The binder covered a helical face of the target, where hydrophobic side chains lay among glutamates, along with a neighbouring patch of strand and loop and part of the C-terminal tail. The target was a polysaccharide biosynthesis domain-containing protein from Bilateria, or possibly one domain of it, and the binder was an antibody Fv.

Target sequence: MEGDGFVSDEARSVAFHLQAPAENYVNDPEVEFLWAMKAVEHAEVHFNLVRSVDPRTLRLTEQDDKMYSTFEASFPDFQLSPLIEDQLKSADAKEKWREWMKPLETEVADFNYATLLRIDAAGDYSENNTLIVPRLEFLVIEVARNRRGFNDGLRGKFPPTAAATA

Starting Fv: VH: QVQLVQSGAEVKKPGSSVKVSCKASGYSLDSLGISWVRQAPGQGLEWIGGIFSLFDVANYNAKFQGRVTITVDKSTTTAYMELSSLRSEDTAVYFCARPLDFFSPYGMAVWGQGTTVTVSS VL: DIQMTQSPSSLSASVGDRVTITCKASQSKIYKFAWYQQKPGKAPKFLIYAADKLASGVPDRFSGSGSGTDFTLTISSLQPEDFATYFCQQVGNGHLTFGQGTKLEIK

The two are predicted to dock like this:
């Protein structure tokens, strides 16, 4: 059972380009659809996990401690909930995140996979409460959210919307 | 309660086009993901295509290559499916369906009532 | 594309019977799997999702199982309202495919 990556290397490249200008993004709708399916599956696994156990006990990777300590050093003013989009998506922020990721790229599989991240940690995944970020950014932000108590209130919340009605 | 209300039945000539609408009724939607499925008389279900609105991505069954366009108007909460170059074998009931939730964008949890499209000369 | 083959294509059964319908995929790269019930003249009804989870309002006499290429829908004690056509559905490789359907008729 190789890797928990949900997409091919080509899809990984396209997913990473989601942080690029829109014209770079929309050239192949089938590839976009494929990685979207994988990103949603990953988000579901994560959301089920963080709602089913005490988030403060979770480990998302073997590198959680290293990621968290370097994150604290590099991003002391980062707002964990709600996220401030400029702290993730501005030109300056993207450069700083890229520098932060570089020493971790060989240690975290799928480090650059496009990953869904909730804006408000108290909310569910929804179109209005979701950003797309590289996997490493998702991991360290959710590790920080777990450790600082932002995910503590999620247990038993947001069951699936009922599909059938009486 | 979520409802999908489709436009009325259509009778079309070969070579023409049809545009079926599907309006979400009475609800706030967190996602505008939508799928379109058709069923010819006495036949099974056939996926036409779908759109996952979070990423503004449409994907189509290759069988309909170049003949189908699916769109969503978020301001009116209405999805559209347009099928061009109609043939007699396109005679079917056309259904829209939306997902169960954000994590099941391809599950068809709520269905429209269906729109009968008849293609005949 | 992943093809879904349902067995049997039709089935006669009596009220109270245990009924099993199978769906076999041509490949094991199935991302999501679902079952639908359809009565004549009606839209399909969502029955089972994620291979084994009941949709809201579906009676517990319905169950789903399977993984990989082999999936099963079971009705433990058939009721009169269960006479319908049943379809499996997969999502994989960016495409959705239905099985050809199984018509369940009263004996």
């Amino acid at each position: 059972m190789e890797g928990d990556g949900f997409v091919s290397d080509e899809a990984r490249s396209v997913a990473f380009h989601l942080q690029a200008p829109a014209e770079n993004y929309v050239n192949d709708p089938e590839v976009e659809f494929l990685w979207a399916m994988k990103a949603v599956e990953h988000a579901e696994v994560h959301f089920n996990l963080v709602r089913s156990v005490d988030p403060r006990t979770l480990r998302l990777t073997e590198q959680d401690d290293k990621m968290y300590s370097t994150f604290e050093a590099s991003f002391p003013d980062f707002q964990l909930s709600p996220l401030i989009e400029d702290q993730l998506k501005s030109a300056d922020a993207k450069e700083k995140w890229r520098e932060w990721m570089k020493p971790l790229e060989t240690e975290v599989a799928d480090f650059n996979y496009a990953t869904l991240l909730r804006i408000d940690a108290a909310g569910d995944y929804s179109e209005n409460n979701t950003l797309i970020v590289p996997r490493l950014e998702f991991l360290v932000i959710e590790v920080a959210r777990n450790r600082r108590g932002f995910n503590d209130g999620l247990r038993g919340k947001f069951p699936p919307t009922a599909a059938a009605t009486a | 309660q979520v409802q999908l209300v489709q436009s009325g039945a259509e009778v079309k000539k070969p070579g023409s086009s049809v545009k079926v609408s599907c309006k979400a009724s009475g609800y706030s939607l967190d996602s505008l993901g939508i799928s379109w499925v058709r069923q010819a008389p006495g036949q099974g279900l056939e996926w036409i295509g779908g759109i996952f609105s979070l990423f503004d991505v449409a994907n189509y069954n290759a069988k309909f290559q170049g003949r189908v366009t699916i769109t969503v108007d978020k301001s009116t909460t209405t999805a559209y499916m347009e099928l061009s170059s109609l043939r007699s074998e396109d005679t079917a009931v056309y259904f829209c369906a939306r997902p169960l939730d954000f994590f099941s964008p391809y599950g068809m949890a709520v269905w429209g009532q269906g729109t009968t499209v008849t293609v005949s000369s | 594309d992943i093809q879904m083959t349902q067995s049997p294509s039709s089935l006669s059964a009596s009220v109270g019977d245990r009924v099993t319908i199978t769906c076999k995929a041509s490949q094991s790269k199935i991302y999501k799997f679902a079952w639908y019930q359809q009565k004549p003249g009606k839209a399909p009804k969502f029955l089972i999702y994620a291979a084994d989870k009941l949709a809201s309002g579906v009676p517990d006499r319905f169950s789903g199982s399977g993984s990989g290429t082999d999936f099963t829908l079971t009705i433990s004690s058939l009721q009169p309202e269960d006479f319908a056509t049943y379809f499996c559905q997969q999502v994989g490789n960016g495409h959705l495919t239905f099985g050809q359907g199984t018509k369940l008729e009263i004996k």

All structures and outcomes here were predicted by computation, and none was tested by experiment. Numbering runs sequentially along each chain, and residues without a heavy-chain or light-chain label belong to the target. Each trial modified the working design, the best so far, and its substitutions were kept only where stated.

The first trial made light-chain K32->H + G94->I. The lysine had formed a salt bridge with target E44, and the glycine had grazed F33 and L34. The variant was predicted to stick to the target less well than the starting design. It had no reliable pose, so the loss of the charge pair was only a possible cause.

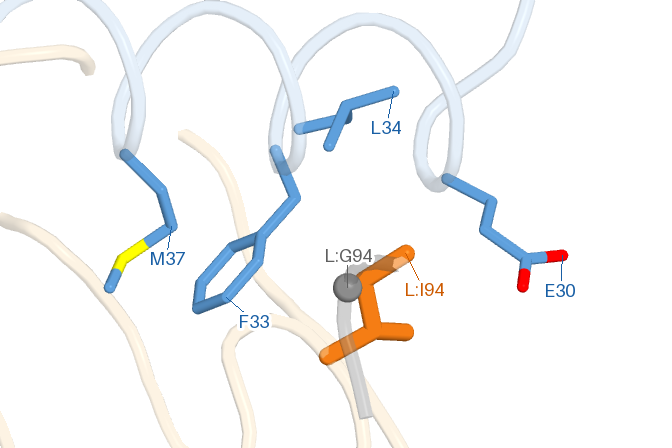
Light-chain G94->I near target E30, F33, L34 and M37, with the old side chain gray, the new one orange and the target's residues blue. In every panel, a dashed line is a polar contact in that particular model; the discussion ignores those that don't recur across predictions.

Heavy-chain L54->P + F103->E replaced a CDR-H2 leucine resting on L116 and E127 and a CDR-H3 ring lying against V40, A43, E44, F47 and Y125. The computed outcome was negative for binding. No dependable pose emerged, but a carboxylate would probably suit neither that hydrophobic patch nor E44.

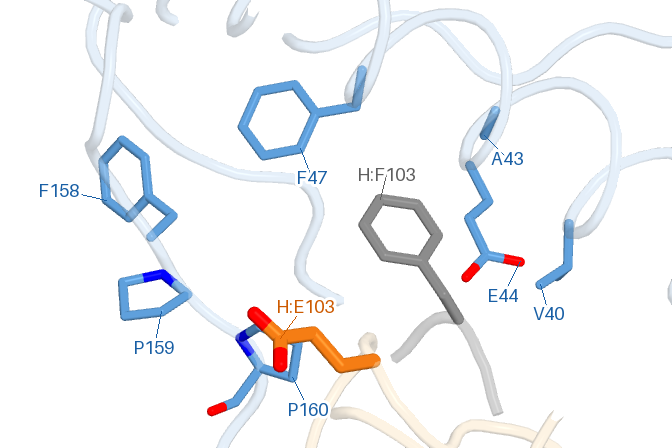
Heavy-chain F103->E, laid onto the earlier pose, near target V40, A43, E44 and F47.

Heavy-chain F55->L + Y106->V removed two rings, the first packed against W35, A36, L116 and I132, the second against F33 and M37. The predicted consequence for complex formation was a large loss. The variant could not be placed with confidence; the smaller side chains may have left both surfaces poorly covered.

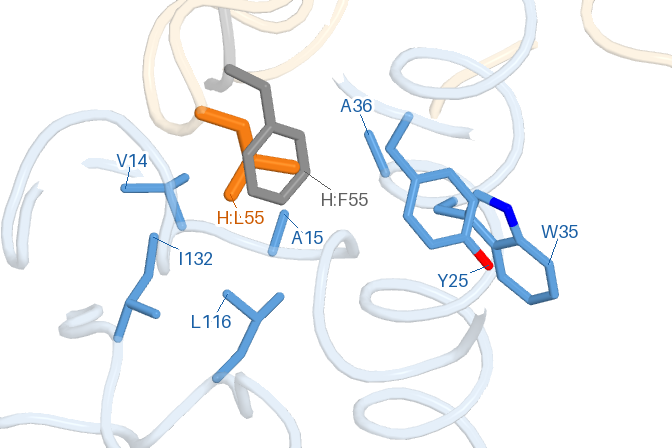
Heavy-chain F55->L near target W35, A36, L116 and I132.

Heavy-chain D30->N + light-chain S56->T altered an aspartate at the edge of E127 and a serine on A162 in the tail. Modelling marked this as probably a better binder, and it became the working design. The asparagine still only brushed E127, and the threonine skimmed A162 and A163, while heavy-chain F52 traded V40 for F33 and M37. Removing a negative charge near a glutamate may have helped, although neither substitution was tested alone.

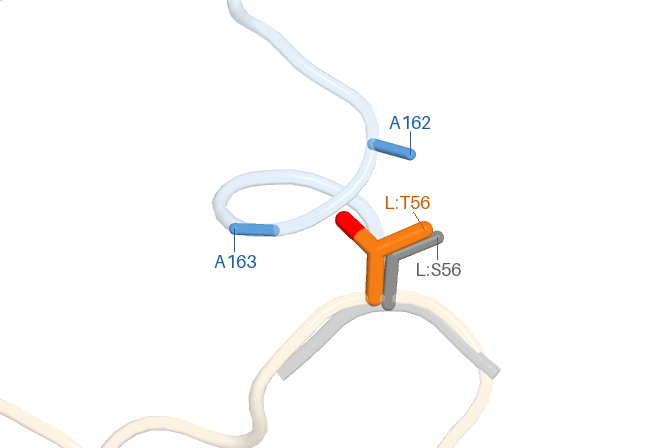
Light-chain S56->T beside target A162 and A163, with the old binder laid onto the new pose.

In heavy-chain L29->Y + L54->M + F103->K, the first leucine had no steady contact, the second lightly touched L116, T130 and I132, and the phenylalanine occupied the patch around F47. This binder was expected to hold the target less well than the working design. In a shifted pose, the tyrosine grazed S126 and the methionine packed on L116, E127 and T130, but the lysine found no partner and heavy-chain F102 left its site. Neither charge tried seemed able to replace the ring.

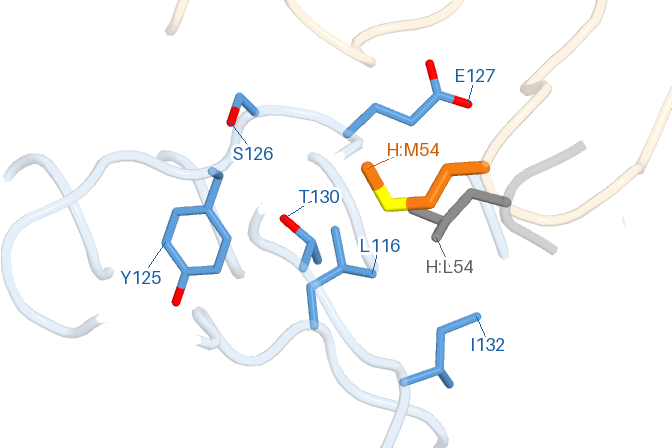
Heavy-chain L54->M near target L116, E127, T130 and I132.

Light-chain Y31->K + T56->N exchanged a tyrosine that lay on M37 and hydrogen-bonded to E41, and the threonine by the tail. Computed binding was essentially flat. The lysine formed a salt bridge with E41 and the asparagine met T165, perhaps offsetting packing lost at M37 and V40.

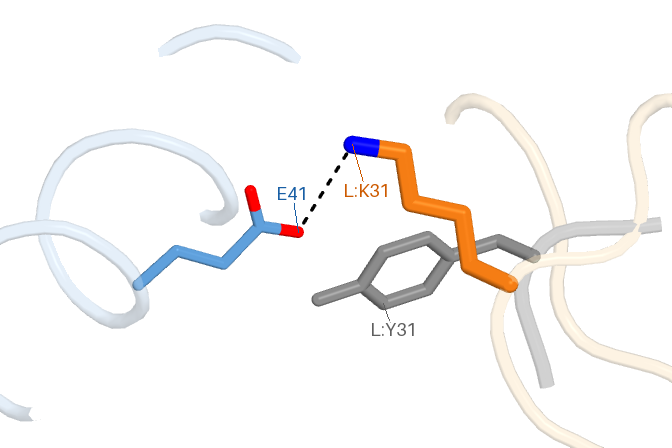
Light-chain Y31->K beside target E41, with the old binder laid onto the new pose.

Heavy-chain L54->F + P105->F came with light-chain Y31->K, replacing the leucine loosely set by the strands, a proline on V40 and the tyrosine on M37 and E41. Little difference in complex formation was predicted. The first new ring packed on E127, T130 and I132 and the second on F33 and M37, but the lysine scarcely reached E41. Gains and losses may have cancelled.

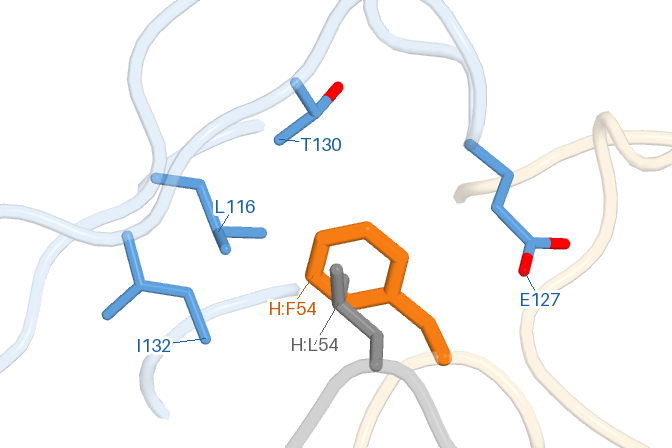
Heavy-chain L54->F near target L116, E127, T130 and I132.

Heavy-chain L54->A + F55->Y, with light-chain Y49->F, changed that same leucine, the ring on A36, A39, L116 and I132, and a framework tyrosine on A163. By prediction, this was probably a far worse binder. No trustworthy pose was available to explain it, though burying a hydroxyl among nonpolar residues could have been costly.

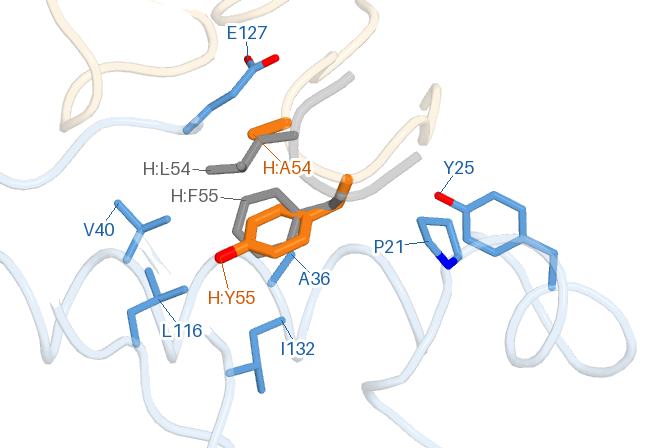
Heavy-chain F55->Y + L54->A near target A36, V40, L116, E127 and I132.

Light-chain Y49->F + L96->W paired the same change at A163 with one at a CDR-L3 leucine that made no lasting contact. The binder bearing them was predicted to stick better than the working design, and both were carried forward. The phenylalanine stayed on A163, the tryptophan reached target F33, and heavy-chain N30 gained a hydrogen bond to D124. The added aromatic packing was a plausible but unisolated cause.

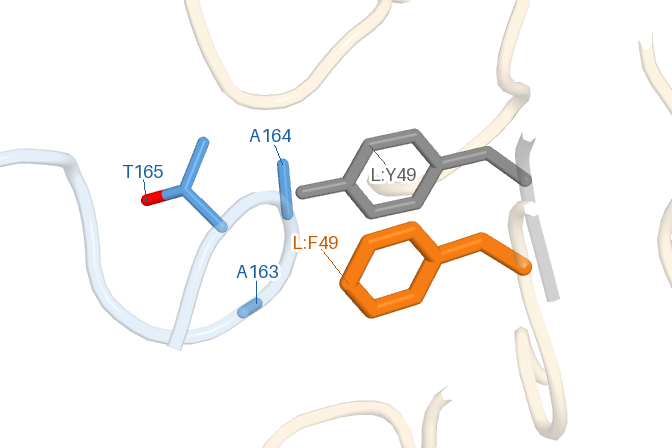
Light-chain Y49->F beside target A163, A164 and T165.

Heavy-chain P105->F + light-chain T56->S replaced the proline, now on M37 and V40, and the threonine, now hydrogen-bonded to the backbone of A163. The computed effect on binding was strongly negative. The ring kept the proline's partners, but the serine lost the tail, the pose shifted, and heavy-chain hydrogen bonds to D124 and E127 disappeared. That rearrangement may have mattered more than either local change.

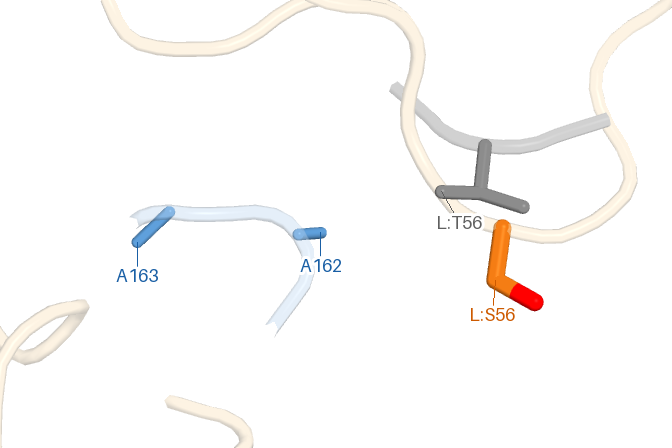
Light-chain T56->S beside target A162 and A163.

Heavy-chain G33->F + P105->F, with light-chain F49->Y, changed a CDR-H1 glycine without steady contact, the proline on M37 and V40, and the ring on A163. A gain in complex formation was predicted, and the variant became the working design. Heavy-chain F33 packed on target F33, heavy-chain F105 spanned M37, V40 and E41, and the restored tyrosine lay on A162. Fuller coverage of the helix probably helped. Heavy-chain P105->F had now accompanied three different outcomes, so its value apparently depended on its neighbours.

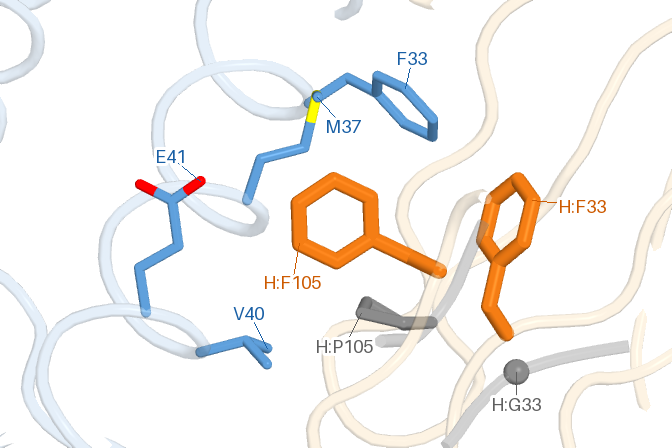
Heavy-chain P105->F + G33->F near target F33, M37, V40 and E41.

Heavy-chain L100->F + light-chain T56->S altered a leucine with no stable partner and the threonine, by then grazing T165 and A166. The model suggested a probably neutral change. The ring reached T161 and A166 and the serine met T165, implying that extra packing on the tail was worth little.

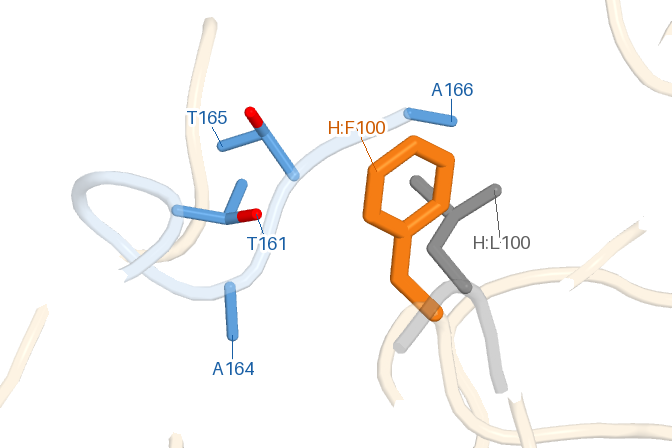
Heavy-chain L100->F near target T161, A164, T165 and A166.

Heavy-chain F55->V + light-chain G94->Y shrank the residue on A36, A39, L116 and I132 and enlarged one skimming F33, L34 and M37. This binder was predicted to hold the target far less well than the working design. The valine retained only I132, while the tyrosine packed on L34. Most likely the added contact could not repay the emptied space between helix and strands.

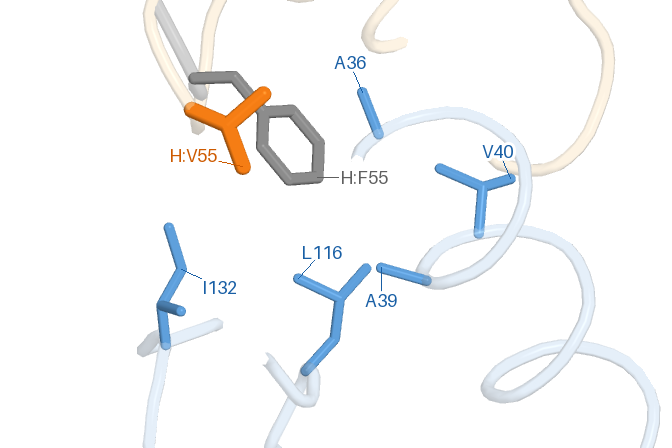
Heavy-chain F55->V near target A36, A39, V40, L116 and I132.

Heavy-chain D101->L + F102->W + F105->V reworked CDR-H3. The aspartate had brushed the tail, the first ring had covered L116, Y125, S126 and T130, and the second M37, V40 and E41. The computed result was unfavourable for binding. The pose moved, placing the leucine on Y125, the tryptophan on D124 and F158 to P160, and the valine on V40 and E44. Heavy-chain F103 lost V40 and A43, suggesting that the reshaped loop fitted less well.

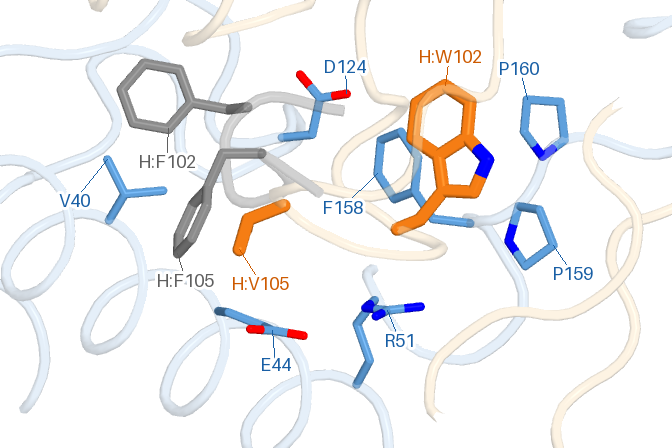
Heavy-chain F102->W + F105->V near target V40, E44, D124 and F158, with the old binder laid onto the new pose.

Heavy-chain Y106->V was combined with light-chain D52->T + H95->R. Only the histidine had a steady contact, a hydrogen bond to E30. Predicted complex formation was about the same. The arginine formed a salt bridge with E30, apparently an even exchange, and the other two positions stayed uninvolved.

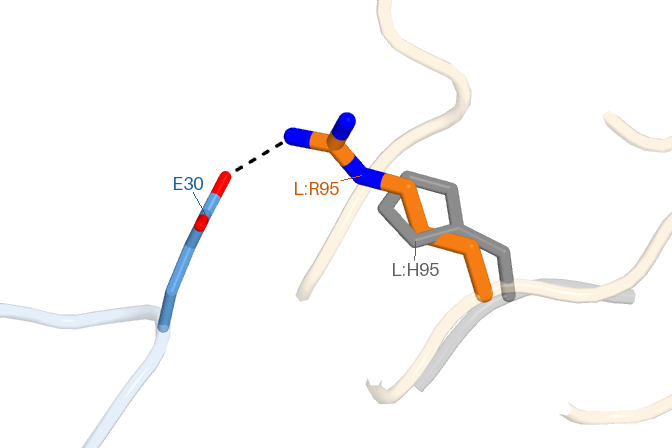
Light-chain H95->R beside target E30.

Heavy-chain L54->M + V57->I changed a leucine that now packed on E127, T130 and I132, with a backbone hydrogen bond to E127, and a valine on E32 and F33. The prediction was for a probably weaker binder. The isoleucine kept the same partners, whereas the methionine gained L116 and gave up E127. The lost hydrogen bond may have contributed.

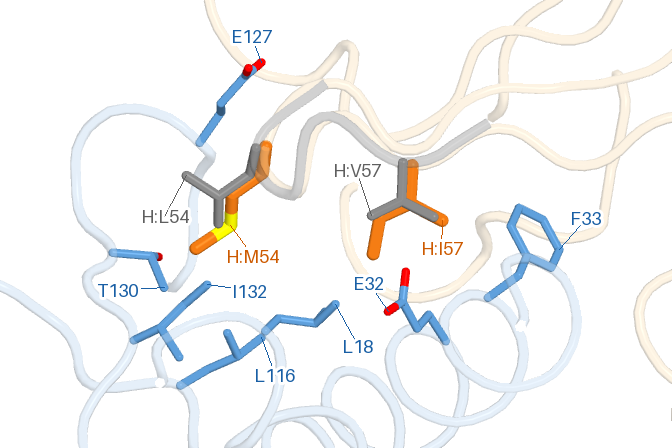
Heavy-chain L54->M + V57->I near target E32, F33, L116, E127, T130 and I132.

Heavy-chain N30->L + F102->K removed an amide hydrogen-bonded to the backbone of Y125 and the ring on L116, Y125, S126 and T130. Against the working design, the variant was expected to bind far more weakly. The leucine made no steady contact and the lysine paired with D124. That salt bridge was presumably poor compensation for both the hydrogen bond and the aromatic packing.

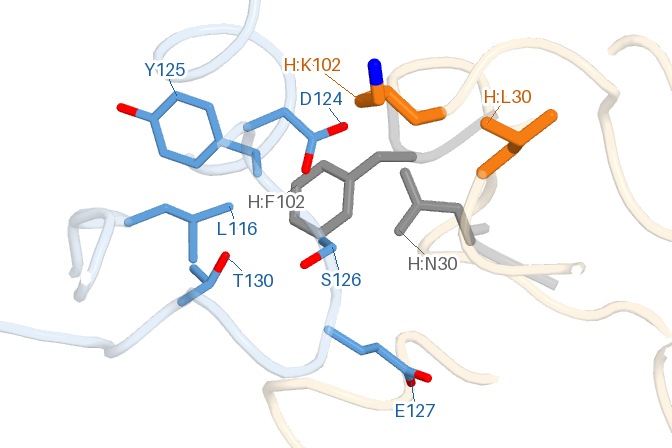
Heavy-chain F102->K + N30->L near target L116, D124, Y125, S126 and T130.

The best design overall came from the eleventh trial and was predicted to bind far better than the start. It carried heavy-chain D30->N + G33->F + P105->F and light-chain S56->T + L96->W.

Its sequence: VH: QVQLVQSGAEVKKPGSSVKVSCKASGYSLNSLFISWVRQAPGQGLEWIGGIFSLFDVANYNAKFQGRVTITVDKSTTTAYMELSSLRSEDTAVYFCARPLDFFSFYGMAVWGQGTTVTVSS VL: DIQMTQSPSSLSASVGDRVTITCKASQSKIYKFAWYQQKPGKAPKFLIYAADKLATGVPDRFSGSGSGTDFTLTISSLQPEDFATYFCQQVGNGHWTFGQGTKLEIK

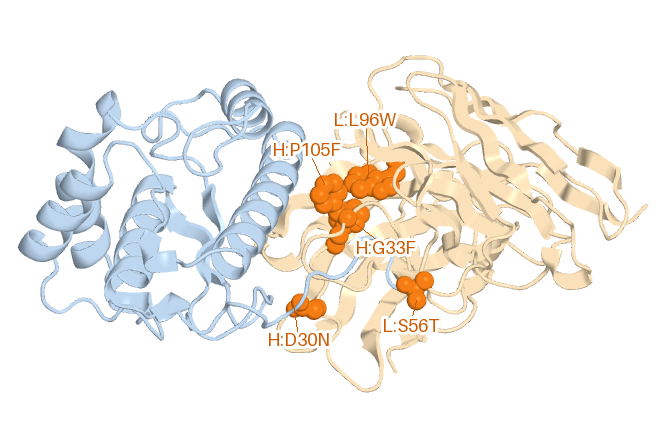
The final complex, with the target pale blue, the binder pale orange and side chains that differ from the start as orange spheres.

The predictions favoured an aromatic core with a polar rim. Phenylalanines at heavy-chain 55, 102 and 103 covered the hydrophobic surface running from A36 and F47 across to L116, Y125 and I132. Heavy-chain F33, F52 and F105, with light-chain W96, covered the helix around target F33, M37 and V40. At the rim, the preferred design had a neutral amide at heavy-chain 30, a leucine at heavy-chain 54 beside E127, and hydrogen-bond donors at light-chain 31 and 95 facing E41 and E30, where positive charges also appeared tolerable. Extra packing on the tail brought no evident benefit. Although substitutions always came in groups, the predictions consistently disfavoured variants that shrank or hydroxylated heavy-chain F55, charged or enlarged heavy-chain F102, or placed either charge at heavy-chain 103.